# Antibody Fv variants against a DUF3248 domain-containing protein

Target, a DUF3248 domain-containing protein: MDDTLRHQIDLAAFPADVQVTHVPGPGVVLRATREGRGLELQVTPDAQRIYGEGPALSAALAQLKQAAAQGLPEAHPDGSFERLVFIGD

Starting Fv, heavy chain (HC) and light chain (LC), each numbered sequentially: VH: QVQLVQSGAEVKKPGASVKVSCKGSGYTFDDGSIHWVRQAPGQRLEWIGEIHEYYGKAKYNQKFKGRVTLTVDISASTAYMELSSLRSEDTAVYYCARRSPDAPPGSGFAIWGQGTLVTVSS VL: DVVMTQSPLSLPVTPGEPASISCRSSQSSGSRYFLGYLNWYLQKPGQSPQLLIYGDSNRASGVPDRFSGSGSGTDFTLKISRVEAEDVGVYYCMQSQQRPRTFGQGTKVEIK

Folding the sequences together gives this model.
């Protein structure tokens, strides 16, 4: 994981029982997991260009943190997690 | 003071087109999207689409596909919405809106134009 | 499209009383989880909408602390702890998680 990305995740201050990882995909895809529940949020290359990589990442992390506080969905039967797309404004 | 100021009311016949302008002031017209939202009499607000102020990349509600065109003129700090093949059910107030320039992406529409009444009648 | 359903649609209130408005999102496909990045707007008579709450629970700049938002999953609530005369108008929720962005039907709050 990129040191810059790790730093941004640390600054977002997720609950201690939530793991946040970078997973493969176009742009930046973040996965938040807790005990077999999880959600992925994709910041597309277009969103990075339009909003700036730093601001888009910061806003997406805030959104993902809010999702974790509300309750993460169960994994799909095949073990995958739902992936949402950061749509910006 | 950050503002969006829209063009004046329009009266149109069915089958015509209308072009509504939305001029931004008090901020740099390059860091977000202008959203278009309409409200027919007695109806809920309805999102039409959005266009990025700088890149000019538009996204549309599929309901309006083929009838709506969003454009921007960066040098005039102005966004435009053109709706073609007008029908009586297109009678509505049309708003432009955007997030506060001080807020991060995803912070909701804090800035709204005053609205433009478009009336479609025979 | 995600359908947003508000309740109640009409809410007469005595000044000083609390008010509560609910907003529920639909599931339009196989997903059982919907993170509504949920915004609340007030449209006062004859005015453009104004943002009250964004991201489910964050008050917009200048919005009094008598307004609060909460919610999880598909169910969201706007509360006004003590309704004032200036709070009359139609309240709309809007989801900004998916395109097209969609609004609830509106809740008309009026002083009785």
């Amino acid at each position: 994981m990129d040191d810059t990305l790790r730093h941004q995740i640390d600054l977002a201050a997720f609950p201690a029982d939530v793991q946040v990882t970078h997973v493969p995909g176009p742009g930046v895809v973040l996965r938040a997991t807790r005990e077999g529940r999880g959600l992925e949020l994709q910041v597309t290359p277009d969103a990075q260009r339009i909003y700036g990589e730093g601001p888009a990442l910061s806003a997406a992390l805030a959104q993902l943190k809010q999702a974790a506080a509300q309750g993460l969905p169960e994994a799909h039967p095949d073990g995958s997690f739902e992936r949402l797309v950061f749509i910006g404004d | 003071q950050v503002q969006l100021v829209q063009s004046g009311a329009e009266v149109k016949k069915p089958g015509a087109s209308v072009k509504v302008s939305c001029k931004g002031s008090g901020y740099t017209f390059d860091d977000g999207s202008i959203h278009w939202v309409r409200q027919a009499p007695g109806q809920r607000l309805e999102w039409i689409g959005e266009i990025h102020e700088y890149y000019g990349k538009a996204k549309y509600n599929q309901k309006f596909k083929g009838r709506v065109t969003l454009t921007v003129d960066i040098s005039a700090s102005t966004a435009y919405m053109e709706l073609s093949s007008l029908r009586s059910e297109d009678t509505a107030v049309y708003y432009c809106a955007r997030r506060s320039p001080d807020a991060p992406p995803g912070s909701g529409f804090a800035i709204w134009g005053q609205g433009t009444l478009v009336t479609v009648s025979s | 499209d995600v359908v947003m359903t508000q309740s109640p649609l009409s809410l007469p209130v005595t000044p000083g009383e609390p008010a509560s408005i609910s907003c529920r999102s639909s599931q339009s496909s196989g997903s059982r989880y919907f993170l509504g990045y949920l915004n609340w707007y007030l449209q006062k008579p004859g005015q453009s909408p104004q943002l009250l709450i964004y991201g489910d629970s964050n008050r917009a700049s200048g919005v009094p602390d008598r307004f609060s938002g909460s919610g999880s999953g598909t169910d969201f609530t706007l509360k006004i702890s003590r309704v004032e005369a200036e709070d009359v108008g139609v309240y709309y929720c809007m989801q900004s998680q998916q395109r097209p962005r969609t609004f609830g039907q509106g809740t008309k709050v009026e002083i009785k």

All structures, and every gain or loss of binding, are computed rather than measured.

## The CDR3 loops and their neighbours

Step 1 combines HC P105M, LC D56H and LC R99K. On the target, the proline touches Tyr51 and Gly88, the aspartate hydrogen-bonds to Gln66 and Gln70, and the arginine to the Ile87 backbone. With these introduced, predicted affinity rises sharply, making this the current lead. HC Met105 additionally reaches target Pro55, Ala59, Phe86 and Asp89, LC Lys99 bonds to target Tyr51, and LC His56 makes little contact. Burying more nonpolar surface may help, though no mutation is isolated.

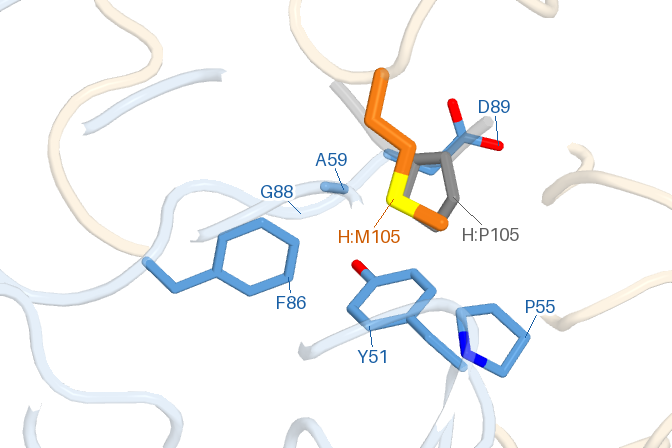
HC P105M (old side chain gray, new orange) beside target Tyr51, Pro55 and Phe86 (blue). Dashes in these pictures mark polar contacts in a single prediction; some don't hold up in repeat predictions, and the text doesn't count them.

Step 2 tries HC M105P, LC L35P and LC Y37K. The methionine covers the target's Tyr51 patch, the leucine its Ala67 and Leu84, and the tyrosine its Ile87. Engineered into the lead, these greatly loosen predicted binding. No reliable pose emerges, so contacts cannot explain why.

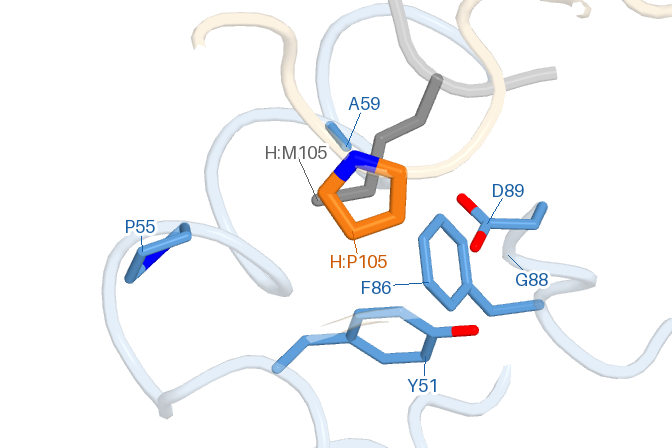
HC M105P with target Tyr51, Pro55 and Phe86.

Step 3 pairs HC K57V, at a lysine against target Arg49 and Ile50, with HC M105F on the Tyr51 patch. The modelled grip is far worse. Valine keeps the lysine's partners, while phenylalanine loses target Pro55 and Phe86, perhaps because a rigid ring follows this surface poorly.

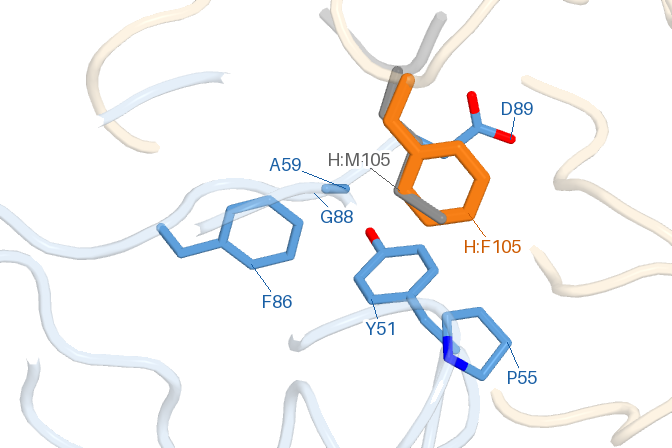
HC M105F with target Tyr51, Pro55 and Phe86.

Step 4 makes HC K57D, again beside target Arg49 and Ile50, and LC Y33I, replacing a ring against target Leu39, Pro73, Glu82 and Leu84. Predicted affinity falls steeply. The aspartate only grazes target Ile50, and the isoleucine offers just a backbone hydrogen bond to target Gln70. Lost packing at both sites is a plausible cause.

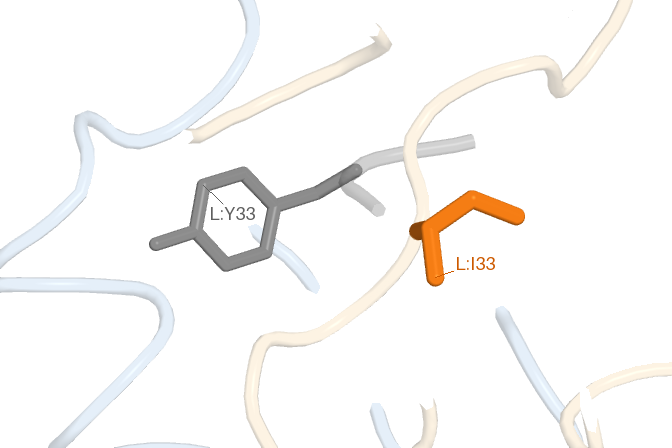
LC Y33I, with the old binder laid onto the new pose and no target residue near enough to draw.

Step 5 combines HC S33A, LC Y33D and LC R101Y. The serine and arginine hydrogen-bond to target Asp89, and the tyrosine covers the target's Leu39 patch. Computed binding loosens greatly, with no trustworthy pose. A carboxylate would suit that nonpolar patch poorly, but this is conjecture.

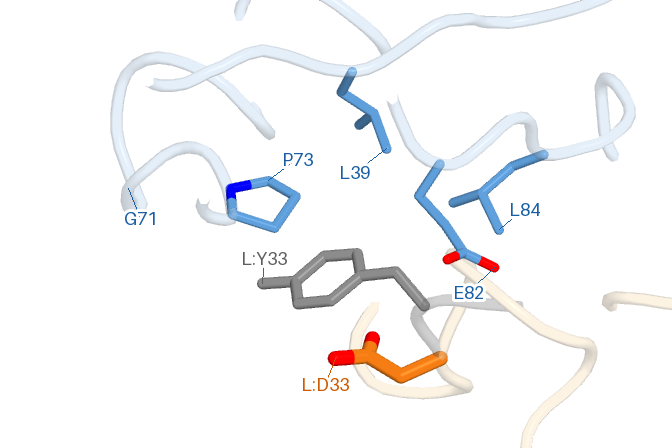
LC Y33D laid onto the earlier pose, with target Leu39, Pro73 and Leu84.

## Around target Tyr51 and Ile87

Step 6 pairs HC H52G with LC K99H. The outgoing histidine rests on target Ile50 and Tyr51, and the lysine bonds to that same tyrosine. The binder is predicted to grip better, and both mutations enter the current lead. LC His99 lies against target Ile87, HC Gly52 makes little contact, and HC Asp31 and HC Ser33 gain target Pro55 and Tyr51 respectively. Removing bulk may let the neighbouring loop settle differently.

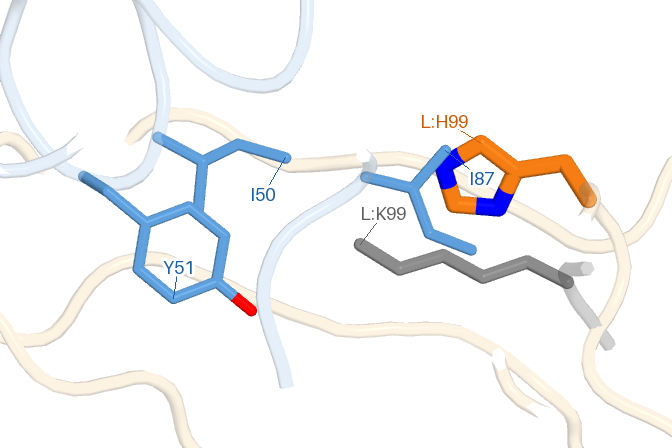
LC K99H with target Ile50, Tyr51 and Ile87.

Step 7 tries HC M105N and LC H99L. The methionine spans target Tyr51, Pro55, Ala56, Ala59, Phe86 and Gly88, and the histidine touches target Ile87. Predicted affinity drops sharply. Leucine keeps that contact, while asparagine bonds to target Asp89 but gives up Pro55, Ala56 and Phe86. A polar amide probably substitutes poorly for nonpolar packing.

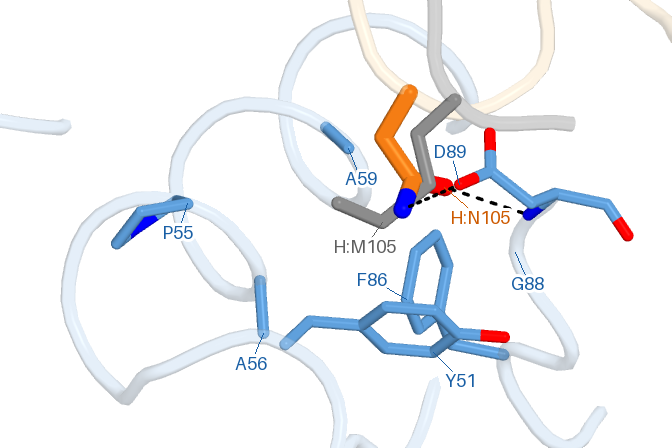
HC M105N with target Pro55, Phe86 and Asp89.

Step 8 makes HC S33D, LC S31D and LC Y37Q, whose original residues respectively touch target Tyr51, graze Glu82 and bond to Gln63. In the lead, they greatly loosen modelled binding. HC Asp33 bonds to target Tyr51 but sits near Asp89, so repulsion may outweigh the gain. LC Gln37 bonds to target Gln66, and LC Asp31 stays peripheral.

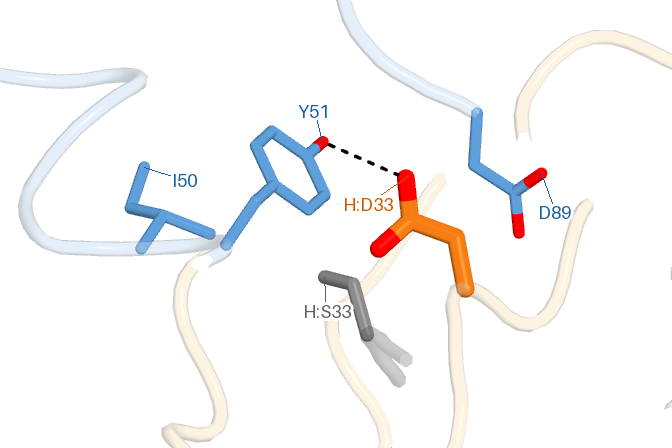
HC S33D with target Ile50, Tyr51 and Asp89.

Step 9 combines HC S33L, HC K57V and HC M105F. The serine and methionine share target Tyr51, and the lysine meets Arg49 and Ile50. The predicted grip is much worse. Leucine adds target Ile50 and Asp89, but HC Glu50 and HC His35 lose those contacts, suggesting crowding. Phenylalanine again misses target Pro55, and the last two mutations already fare badly without the leucine.

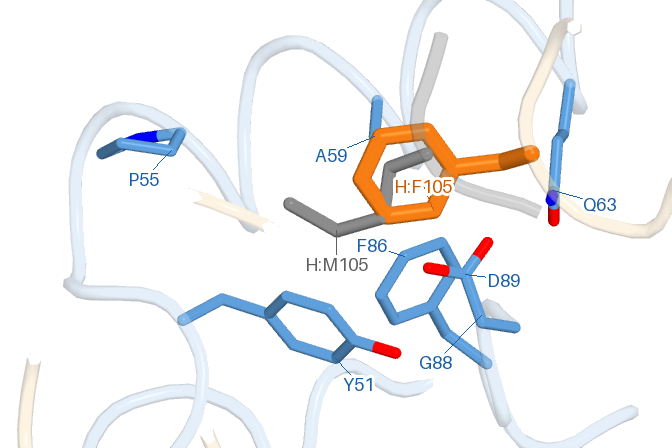
HC M105F with target Tyr51, Ala59 and Phe86.

## The loops facing target Gln63

Step 10 introduces LC F34S, LC L35P and LC Y37K. The phenylalanine covers target Leu39, Leu41, Ala67 and Leu84, the leucine brushes Gln70, and the tyrosine bonds to Gln63. Predicted affinity holds about steady, and the lead is unchanged. LC Ser34 now bonds to target Gln63 and LC Lys37 meets target Phe86, possibly offsetting the lost ring. LC Pro35 has no lasting contact.

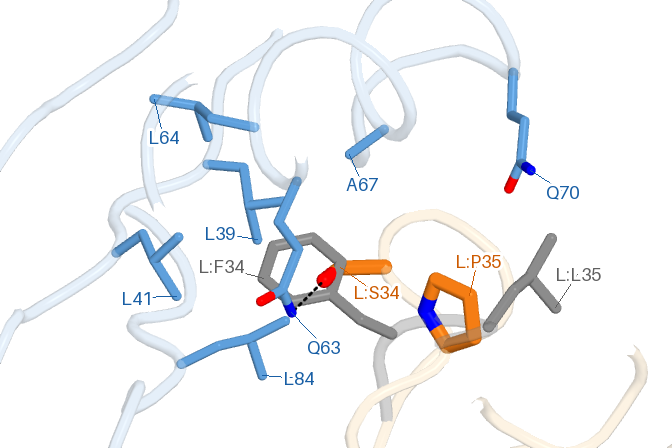
LC F34S and L35P with target Leu39, Gln63, Ala67 and Leu84.

Step 11 combines HC M105P, LC Y37K and LC H56D. The methionine covers the target's Tyr51 patch, the tyrosine bonds to its Gln63, and the histidine has no stable partner. Together they tighten predicted binding and become the current lead. HC Pro105 retains target Tyr51, Pro55 and Ala59, while LC Asp56 skims target Gln66. LC Lys37 lies along target Gln63 and Phe86 and bonds to the Gly88 backbone, perhaps using room the methionine vacates. Step 2 shares two of these mutations, so context appears to matter.

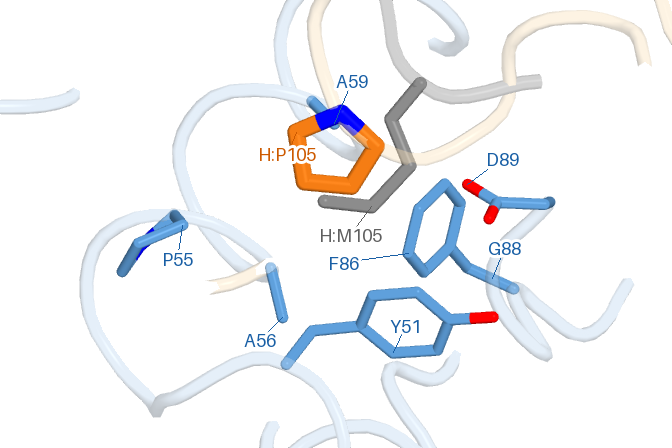
HC M105P with target Tyr51, Pro55 and Ala59.

Step 12 pairs HC Y55V, at a ring on target Tyr51 and Gly52, with HC G106D, where the backbone bonds to target Asp89. The modelled grip is far weaker. Valine touches target Ile50 instead, and aspartate adds a bond to target Gln63. HC Pro105 loses target Tyr51 and Pro55, suggesting that packing across this patch is disturbed.

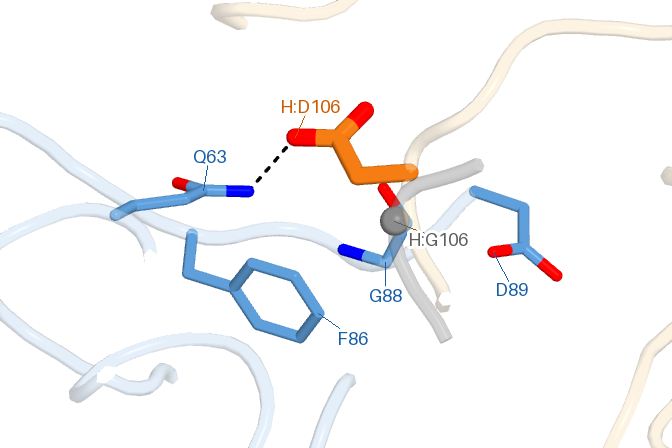
HC G106D with target Gln63, Phe86 and Asp89.

## The interface rim and LC CDR3

Step 13 tries HC D31T, LC S96G and LC Q98N. The aspartate touches target Pro55, while the others only skim the stretch around target Ile87. Computed affinity is essentially unchanged, and the lead stays. All the replacements make glancing contact, so these positions probably contribute little.

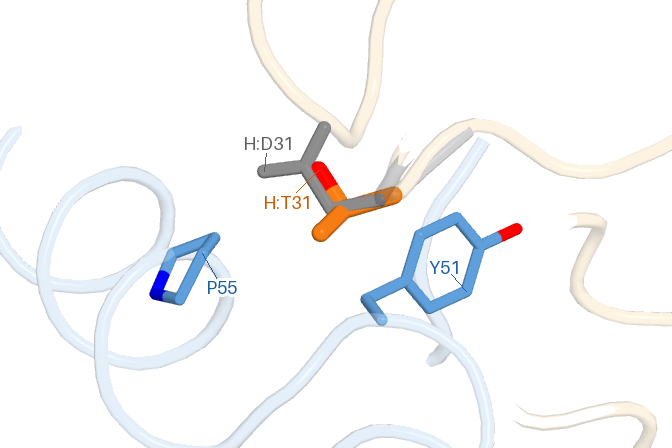
HC D31T with target Tyr51 and Pro55.

Step 14 repeats HC D31T, beside target Pro55, with LC S31E and LC Q97L. The serine bonds to target Glu82, and the glutamine to target Gln63 and the Val85 backbone. Predicted binding loosens. Neither LC replacement keeps those bonds, a likelier cause than the threonine tolerated in step 13.

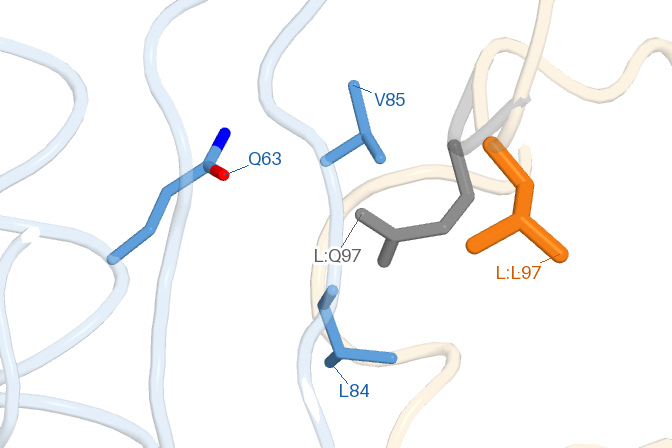
LC Q97L with target Gln63, Leu84 and Val85.

Step 15 makes HC P104G and LC G30S, at positions with little contact, plus LC L35P, where leucine touches target Ala67 and its backbone bonds to target Gln63. The binder is expected to grip worse. LC Ser30 gains a bond to target Glu82, but LC Pro35 loses the backbone bond. Proline lacks an amide hydrogen, which may matter more here than in step 10, where the lead has no such bond.

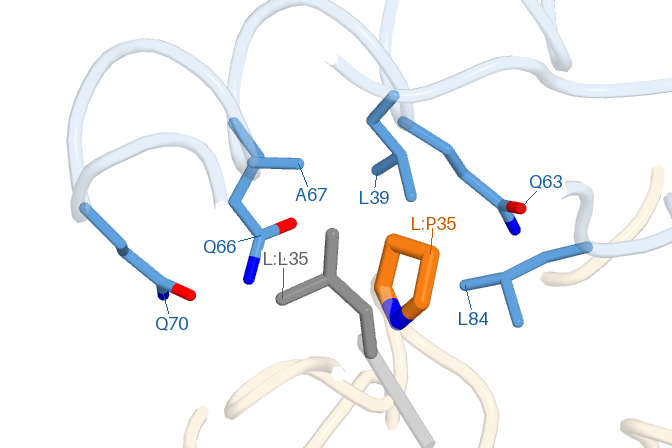
LC L35P with target Gln63, Ala67 and Leu84.

## The CDR1 loops and HC CDR2

Step 16 combines HC S33R, HC S107T and LC G36R, whose original residues respectively touch target Tyr51, graze Asp89 and graze Gln66. Predicted affinity falls heavily. The arginines bond to the target's Ile50 backbone and Gln70, but the pose shifts and HC His35 trades its hold on target Asp89 for a backbone bond. The long side chains may not fit the original arrangement.

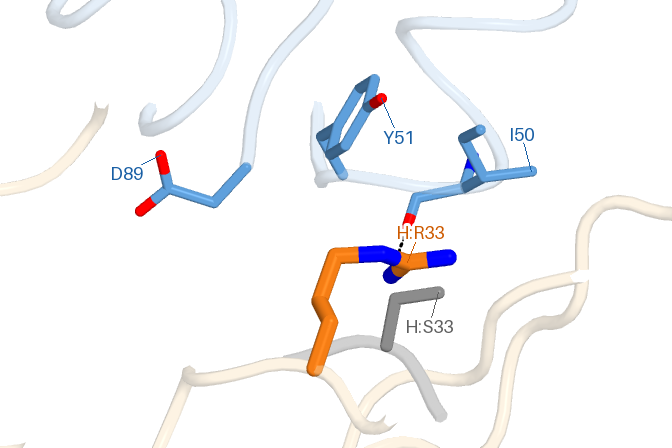
HC S33R with target Ile50, Tyr51 and Asp89.

Step 17 tries HC S33L, HC F109L and LC Y33F. The serine contacts target Tyr51, the phenylalanine Asp89, and the tyrosine Leu39 and Leu84. These greatly loosen computed binding. HC Leu33 reaches target Asp89 as HC His35 loses it and HC Leu109 recedes, again suggesting crowding. LC Phe33 moves to target Gly71 and Pro73, which may also contribute.

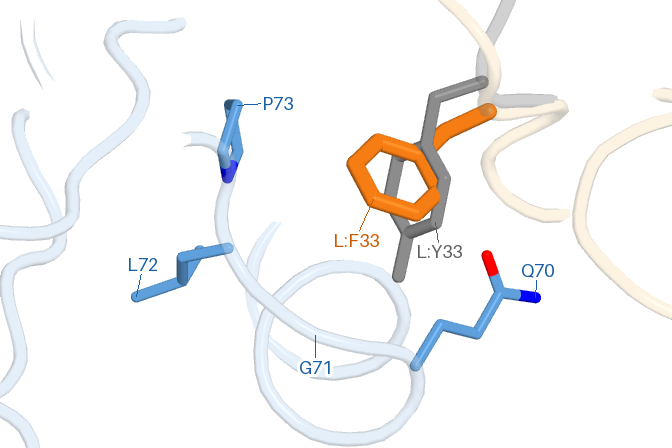
LC Y33F, with the old binder laid onto the new pose, near target Gly71 and Pro73.

Step 18 makes HC E50R, HC Y55D and LC Y33R. The glutamate bonds to target Tyr51, the HC tyrosine leans on it, and the LC tyrosine covers target Leu39 and Leu84. The predicted grip is far worse. No dependable pose results, so charge disrupting these contacts is only a guess.

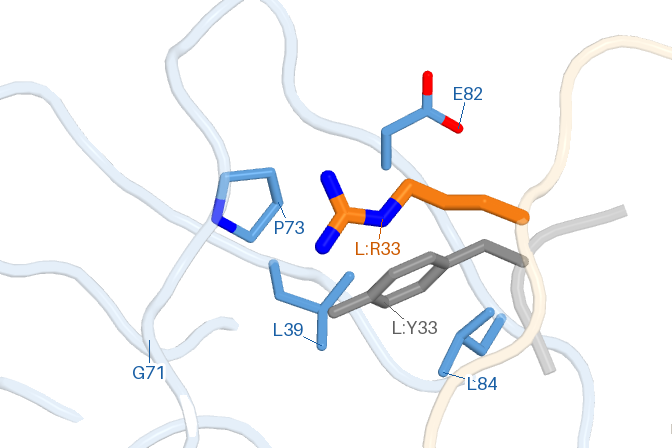
LC Y33R with target Leu39, Pro73 and Leu84.

## The whole interface

The best design by prediction comes from step 11. It differs from the start by HC H52G, LC Y37K and LC R99H, and is computed to bind far better, with a confidently modelled interface.

Its sequence: VH: QVQLVQSGAEVKKPGASVKVSCKGSGYTFDDGSIHWVRQAPGQRLEWIGEIGEYYGKAKYNQKFKGRVTLTVDISASTAYMELSSLRSEDTAVYYCARRSPDAPPGSGFAIWGQGTLVTVSS VL: DVVMTQSPLSLPVTPGEPASISCRSSQSSGSRYFLGKLNWYLQKPGQSPQLLIYGDSNRASGVPDRFSGSGSGTDFTLKISRVEAEDVGVYYCMQSQQHPRTFGQGTKVEIK

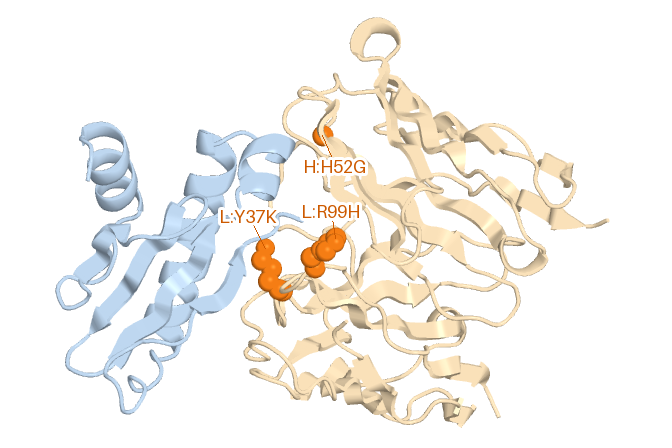
The final complex, target pale blue and binder pale orange, with side chains that differ from the start as orange spheres.

The predictions favor a binder that encloses target Asp89, using a salt bridge from HC Arg99, packing from HC Phe109, and hydrogen bonds from HC His35, HC Gly106 and LC Arg101. Around target Tyr51, they favor small residues at HC 33 and 52, a hydrogen-bonding HC Glu50, an aromatic HC Tyr55, and proline or methionine at HC 105, depending on its neighbours. HC Lys57 packs nearby, and HC Lys59 pairs with target Asp46.

On the other side, the models prefer LC Tyr33 over target Leu39 and Leu84, LC Lys37 reaching the target's Gly88 backbone, and hydrogen bonds from LC Ser31, LC Gln97 and the LC Leu35 backbone.

They disfavor bulk or negative charge at HC 33, phenylalanine or asparagine at HC 105, and replacing HC Tyr55, HC Lys57 or LC Tyr33. Every step changes several residues, so these single-position preferences remain inferences.